Student: Which surface of the target does this antibody Fv cover?

Tutor: A helix and its flanking loops, on a ubiquitin-like domain-containing protein from unclassified Candidatus Micrarchaeota. All structures and outcomes here are computed, and none is measured.

Student: Here is the target: MSEFNIKVTQTTSGKEIILAVEGDYSVSSVLEVLAENLHLKDRFVLATKENKILNPDMTLEEAEIKENQELLLIPDPTGG

And the starting binder: VH: EVQLQQSGAELVKPGASVKLSCTASGFPLNKKFIHWVKQRPEQGLEWIGRIFKAIGDIKYDPKFQGKATITADTSSNAAYLQLSSLTSEDTAVYFCARLYNSDVYWGQGTLVTVSS VL: DIVLTQSPASLAVSLGQRATISCRASESLYDDDDDYLHWYQQKPGQPPKLLIYRASNLQSGIPTRFSGSGSRTDFTLTINPVEADDVATYYCQQSYDSLYAFGGGTKLEIK

Co-folded model of the target and the binder:
Amino acid sequence: MSEFNIKVTQTTSGKEIILAVEGDYSVSSVLEVLAENLHLKDRFVLATKENKILNPDMTLEEAEIKENQELLLIPDPTGG
Amino acid sequence: EVQLQQSGAELVKPGASVKLSCTASGFPLNKKFIHWVKQRPEQGLEWIGRIFKAIGDIKYDPKFQGKATITADTSSNAAYLQLSSLTSEDTAVYFCARLYNSDVYWGQGTLVTVSS
Amino acid sequence: DIVLTQSPASLAVSLGQRATISCRASESLYDDDDDYLHWYQQKPGQPPKLLIYRASNLQSGIPTRFSGSGSRTDFTLTINPVEADDVATYYCQQSYDSLYAFGGGTKLEIK
């Protein structure tokens, strides 16, 4: 699997991070890495710019995430 | 029940290497950051490094670069700390831990004694 | 690397009195309304035990006589009142940076 970059924007803070990933990474594993890098203390989900929430059990490839894709990190709506 | 179980005490000679294990129960180790911490006799805690196995994310304190190698094995649900070129300065208790906000679990520690 | 400096290195306190332990960070640990500074207690022969996470949050199962305060670079662990069971070494730890660090420790004794 080749490595590619994605850009993640935390909507609550406006913080952006560019993360190197591979297509076989699960969404849940990406969320765990983001939790460490962005000091997350609540539950978050990843979404596309079209506000489609990604299933945490899918791989990035299965969710059709491409190089230089922009994703949103938003509070888990079920956590509120 | 979440638990980190560490391998038994080691008595080793200077210049040798040793590999310590840390086996998780109650959670998949490869999907959490696992940390290693050193404590020399009657001394403070020193952070060595950490691993997130599922994406191959490994980081070390610069002090331990070249001394420590952190690995993990998904099939055995275990993390490992290898220490090379042992000296008396490596005599210590070594802990593995999950350290994330309130989600904190420590192994019981493994004593490594480097005898000259 | 972030350096955490604890003071004092050792402290003797009478039973029933207040103990105050300081931790100073070489750079701010503040992000998003929280400070990523944690406090641990360690007794001989045991692993550390988490007392306080993110500066002021009491861990489940820890007595309310333990409290944390401070922000950015200056943090305090308070034990009030001190009991005999509190004889231990106390460490601060930061998780603000991905390269974690511990303070040098503060040994608490009963006078």

Tutor: Numbering is sequential along each chain. Binder residues carry HC or LC, for heavy or light chain, and unprefixed residues are the target's. Each round is compared with the template, the best design so far.

Student: What does HC F52L do in CDR-H2?

Tutor: It is predicted to be very helpful and enters the template. Phenylalanine lies against S29, E32 and V33, leucine only against E32. HC F33 gains a backbone hydrogen bond to E32, while LC Y100 loses its bond to E36. A smaller side chain may let the helix settle differently.

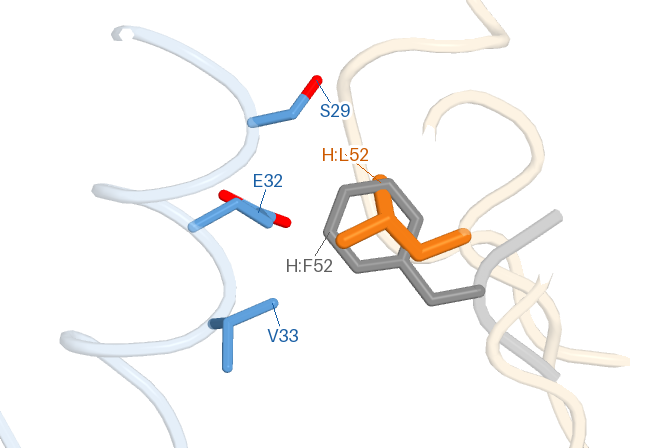
HC F52L near S29, E32 and V33, with the old side chain gray, the new one orange and target residues blue. Here and below, any dashes link polar atoms that lie close in one sampled model; the text follows the consensus of the predictions, so the two can differ.

Student: And LC S95Y in CDR-L3?

Tutor: The prediction is harmless, with no gain, so the template stands. Either residue only grazes H39.

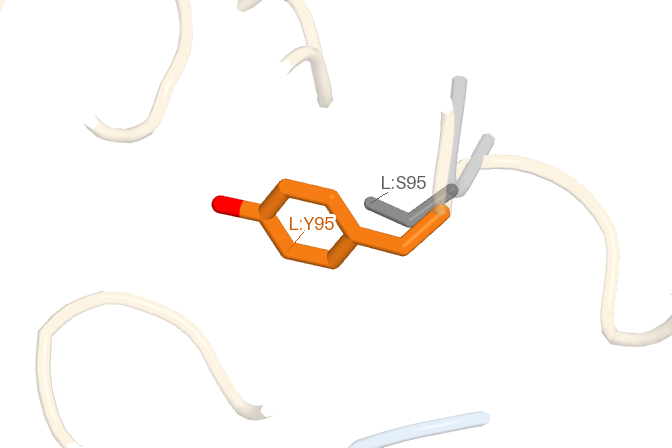
LC S95Y, with no target residue close enough to draw.

Student: What about LC D32E/R54V, in CDR-L1 and CDR-L2?

Tutor: The pair is predicted to be very harmful. In the template both positions meet K41, through a backbone hydrogen bond and packing respectively. The variant has no reliable modelled placement, and neither substitution can be singled out.

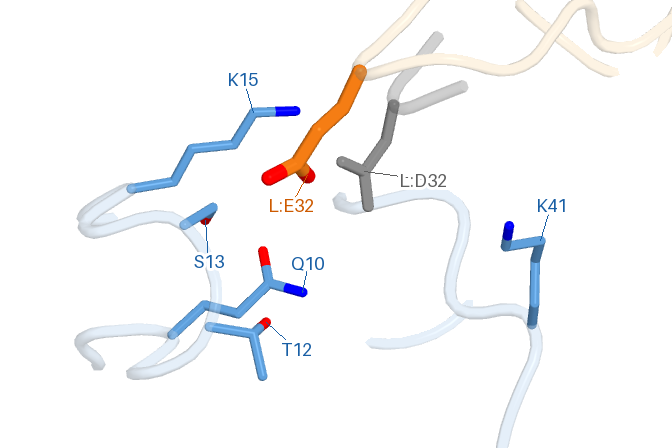
LC D32E with Q10, T12, S13, K15 and K41.

Student: How does HC L52R/I55V fare?

Tutor: It too comes out as very harmful in the prediction. HC L52 rests on E32, and HC I55 on Y25 and V33, but the variant cannot be placed with confidence. Arginine might crowd the helix, or valine cover too little; the round cannot separate them.

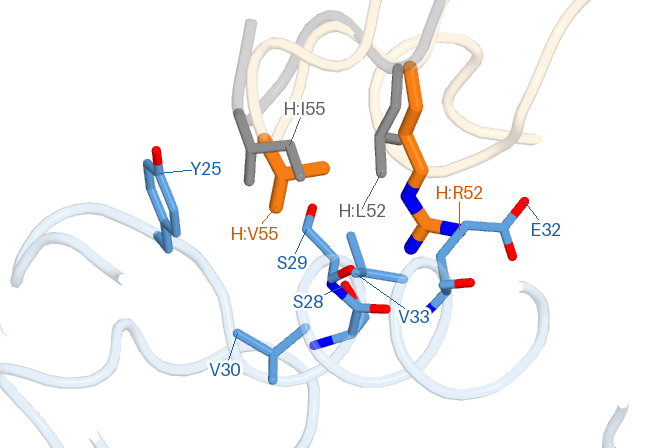
HC L52R/I55V laid onto the template's pose, near Y25, S29, E32 and V33.

Student: And HC A54K, in the same loop?

Tutor: Predicted to be harmful. Alanine skims Y25 and S29, whereas lysine lies against them and hydrogen-bonds to the D24 backbone. The added contacts don't explain the loss, though partly burying a charge could.

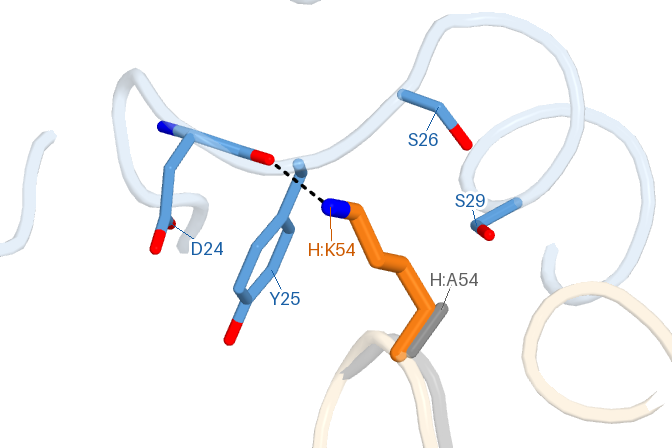
HC A54K with D24, Y25, S26 and S29.

Student: What follows from HC K31E in CDR-H1?

Tutor: This substitution is predicted to be helpful and joins the template. Lysine only brushes the start of the helix, while glutamate hydrogen-bonds to S26 and S28. Serine hydroxyls and a helix's amino end both suit a carboxylate, which probably outweighs HC Y100 losing its bond to the A35 backbone.

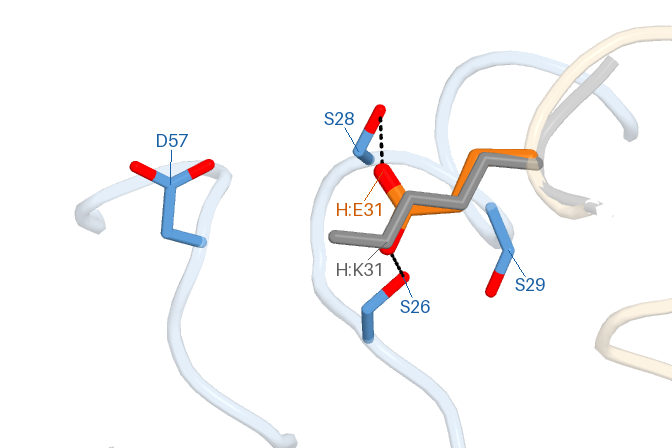
HC K31E with the target's S26, S28, S29 and D57.

Student: What about LC Y96I in CDR-L3?

Tutor: It is predicted to be harmless, leaving the template unchanged. Isoleucine keeps both the packing and the backbone hydrogen bond with H39, so the ring seems dispensable. HC Y100 regains its A35 bond without evident benefit.

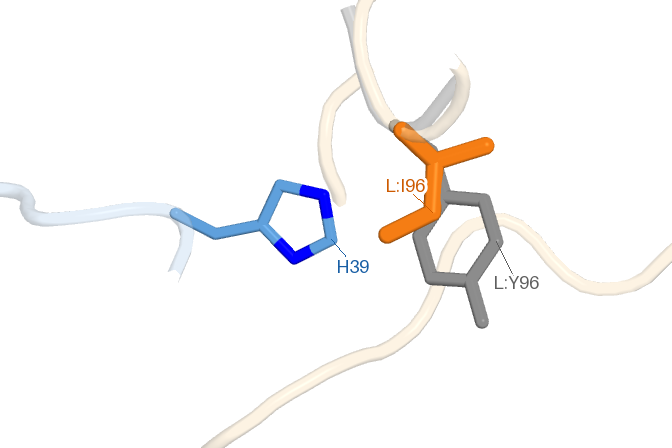
LC Y96I beside H39.

Student: And HC N101R in CDR-H3?

Tutor: A harmful change, by the prediction. Asparagine hydrogen-bonds to the L40 backbone; arginine instead leans on K41, and HC Y100 also loses its L40 bond. Lost backbone pairing and neighbouring positive charges are plausible causes.

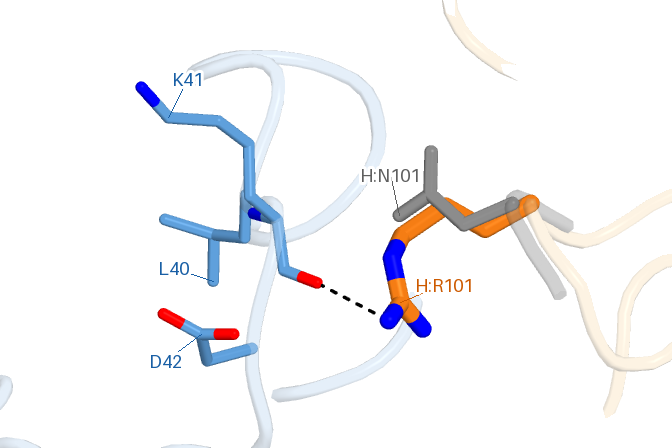
HC N101R with L40, K41 and D42.

Student: How about LC S98R in CDR-L3?

Tutor: The predicted effect is neutral, so it is not kept. Arginine rests against E36 as serine does, without forming a salt bridge.

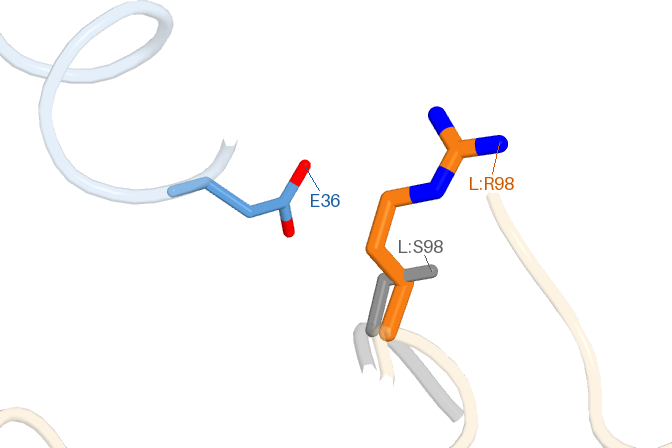
LC S98R beside E36.

Student: What does LC Y96F do?

Tutor: It is predicted to be harmless but no better. The H39 contacts persist without the hydroxyl, as expected when the hydrogen bond comes from the binder's backbone.

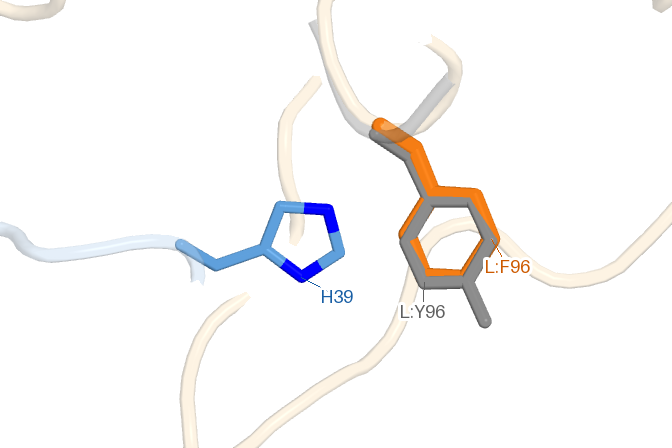
LC Y96F beside H39.

Student: And HC Y100L in CDR-H3?

Tutor: Also harmless in the prediction, and not adopted. Tyrosine covers A35 and bonds to the L40 backbone, while leucine only grazes E32. The contacts don't explain why that costs so little.

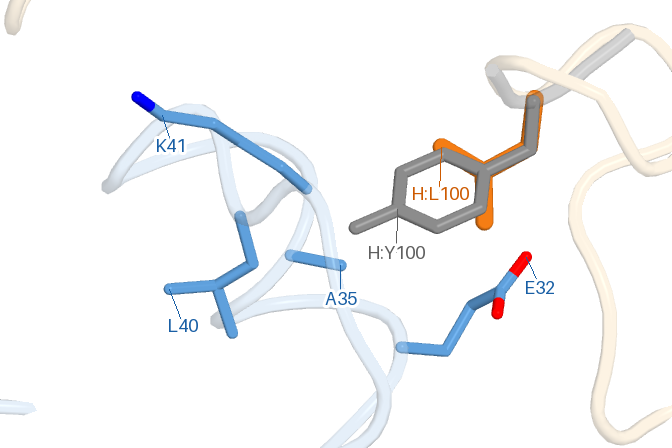
HC Y100L with E32, A35, L40 and K41.

Student: What about LC D31Q in CDR-L1?

Tutor: That is predicted to be harmful. Glutamine still touches H39, but aspartate's hydrogen bond to it and salt bridge with K15 are gone. LC D32 takes over the K15 bridge, apparently without making up the loss.

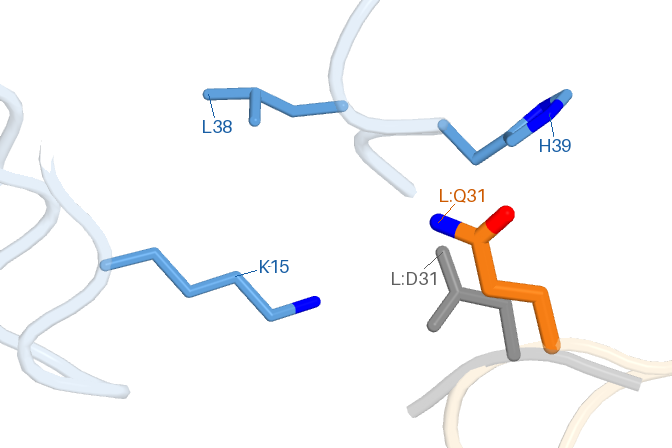
LC D31Q with K15, L38 and H39.

Student: How does HC Y100I fare?

Tutor: No real change is predicted, and tyrosine stays. Isoleucine just skims A35 and loses the L40 bond. Together with leucine, it suggests a tolerant position.

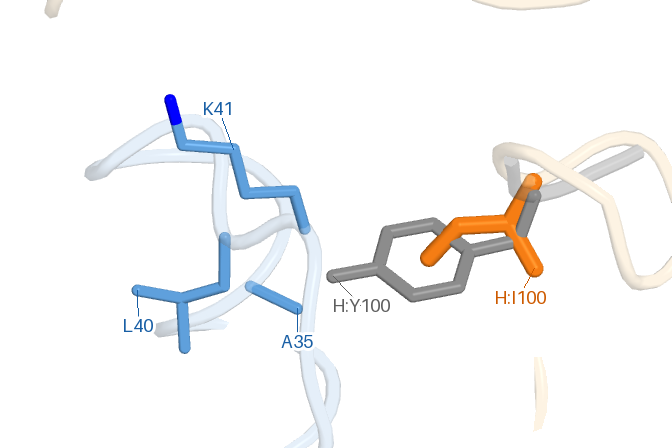
HC Y100I with A35, L40 and K41.

Student: And LC D33E in CDR-L1?

Tutor: Predicted to be harmless, with nothing gained. Both acids sit at the fringe of K41, where extra length seems immaterial.

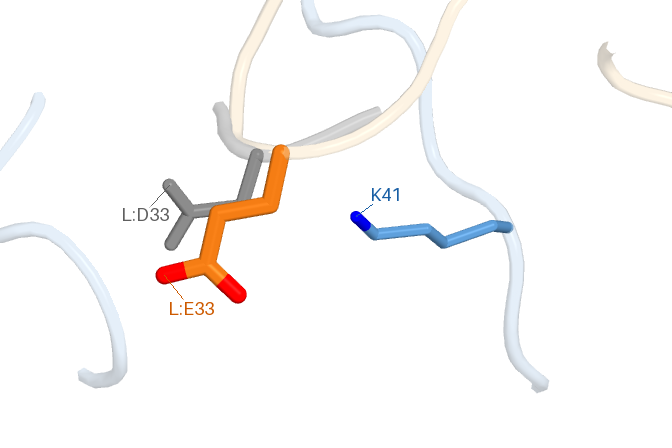
LC D33E near K41.

Student: What happens with LC R54Y?

Tutor: The prediction makes it very harmful. Tyrosine lies against K41 as arginine does, and elsewhere HC E31 loses its S26 bond. That hardly explains so large a drop, but both variants replacing this arginine fare badly, suggesting it matters.

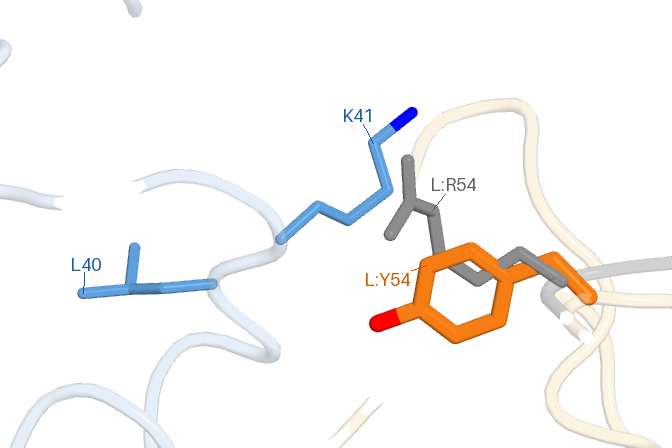
LC R54Y with L40 and K41.

Student: What about HC I55F/LC Y100R?

Tutor: Together they are predicted to be helpful, and both enter the template. Phenylalanine extends isoleucine's coverage of Y25 and V33 to V21, S29 and V30, with a backbone hydrogen bond to Y25. In CDR-L3, arginine forms a salt bridge with E36 where tyrosine has no stable contact. HC A54 also gains a backbone bond to S29, and HC D57 no longer sits close to the like-charged E36. A ring on a nonpolar patch and a base beside an acid both make sense, but the credit cannot be divided.

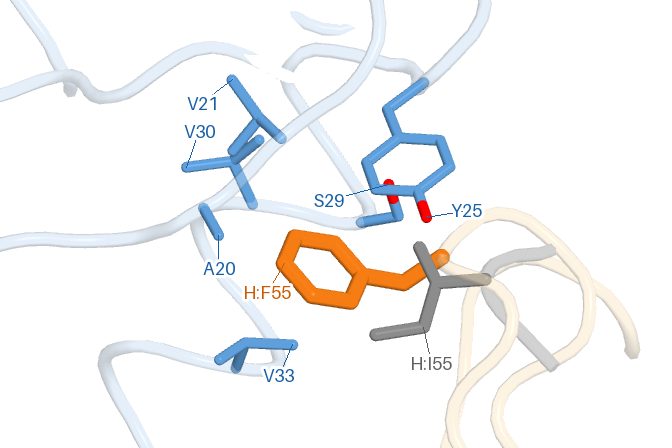
HC I55F with A20, V21, Y25, S29, V30 and V33.

Student: And HC L52F?

Tutor: Restoring the ring is predicted to be harmful. It adds V33 to leucine's contacts with S29 and E32, and HC K32 gains a salt bridge with E32. However, HC F33 loses V33 and HC A54 loses its S29 bond. As in the opening round, the bulkier residue seems to hinder its neighbours.

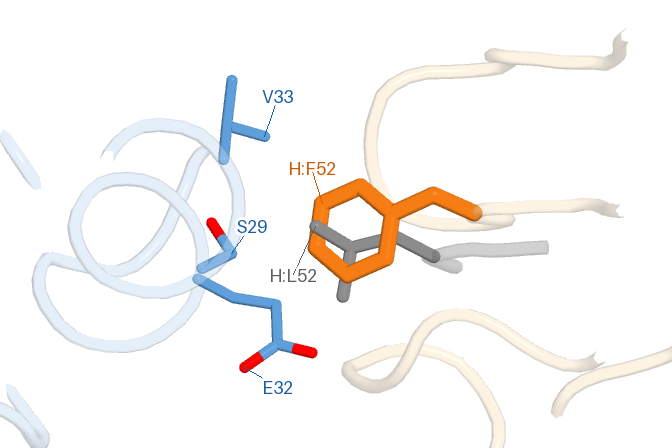
HC L52F with S29, E32 and V33.

Student: Which design is best overall?

Tutor: The one carrying HC K31E/F52L/I55F and LC Y100R, predicted to be far better than the start, with a confidently modelled interface.

Its sequence is: VH: EVQLQQSGAELVKPGASVKLSCTASGFPLNEKFIHWVKQRPEQGLEWIGRILKAFGDIKYDPKFQGKATITADTSSNAAYLQLSSLTSEDTAVYFCARLYNSDVYWGQGTLVTVSS VL: DIVLTQSPASLAVSLGQRATISCRASESLYDDDDDYLHWYQQKPGQPPKLLIYRASNLQSGIPTRFSGSGSRTDFTLTINPVEADDVATYYCQQSYDSLRAFGGGTKLEIK

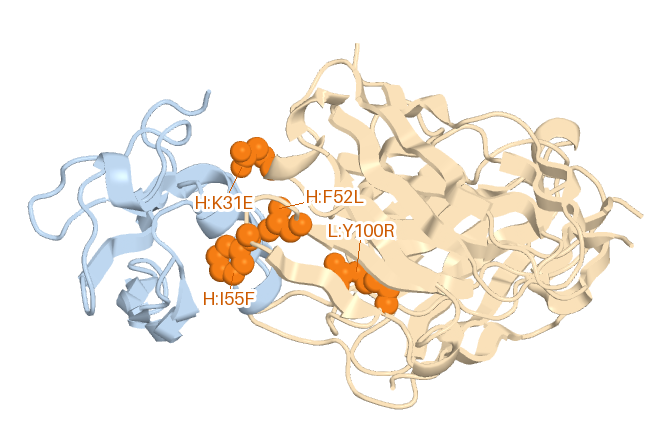
The final complex, with the target pale blue, the binder pale orange and side chains differing from the start as orange spheres.

Student: What does this target want from a binder?

Tutor: The predictions favor an acid at HC 31 for S26 and S28, leucine at HC 52 against the helix, and small alanine at HC 54. They favor, as a pair, phenylalanine at HC 55 over the Y25 and V33 patch and arginine at LC 100 facing E36. HC F33 against the helix and the salt bridges from HC R98 to E32, HC R50 to E36 and LC D34 to K41 also carry the modelled interface, though no round varies them.

Around K15 and H39 to K41, they favor keeping the acid LC D31, the short hydrogen-bonding HC N101, and LC R54. LC 96 and HC 100 tolerate other hydrophobic residues. They disfavor phenylalanine at HC 52, long basic side chains at HC 54 or HC 101, and removing the charge at LC 31 or LC 54.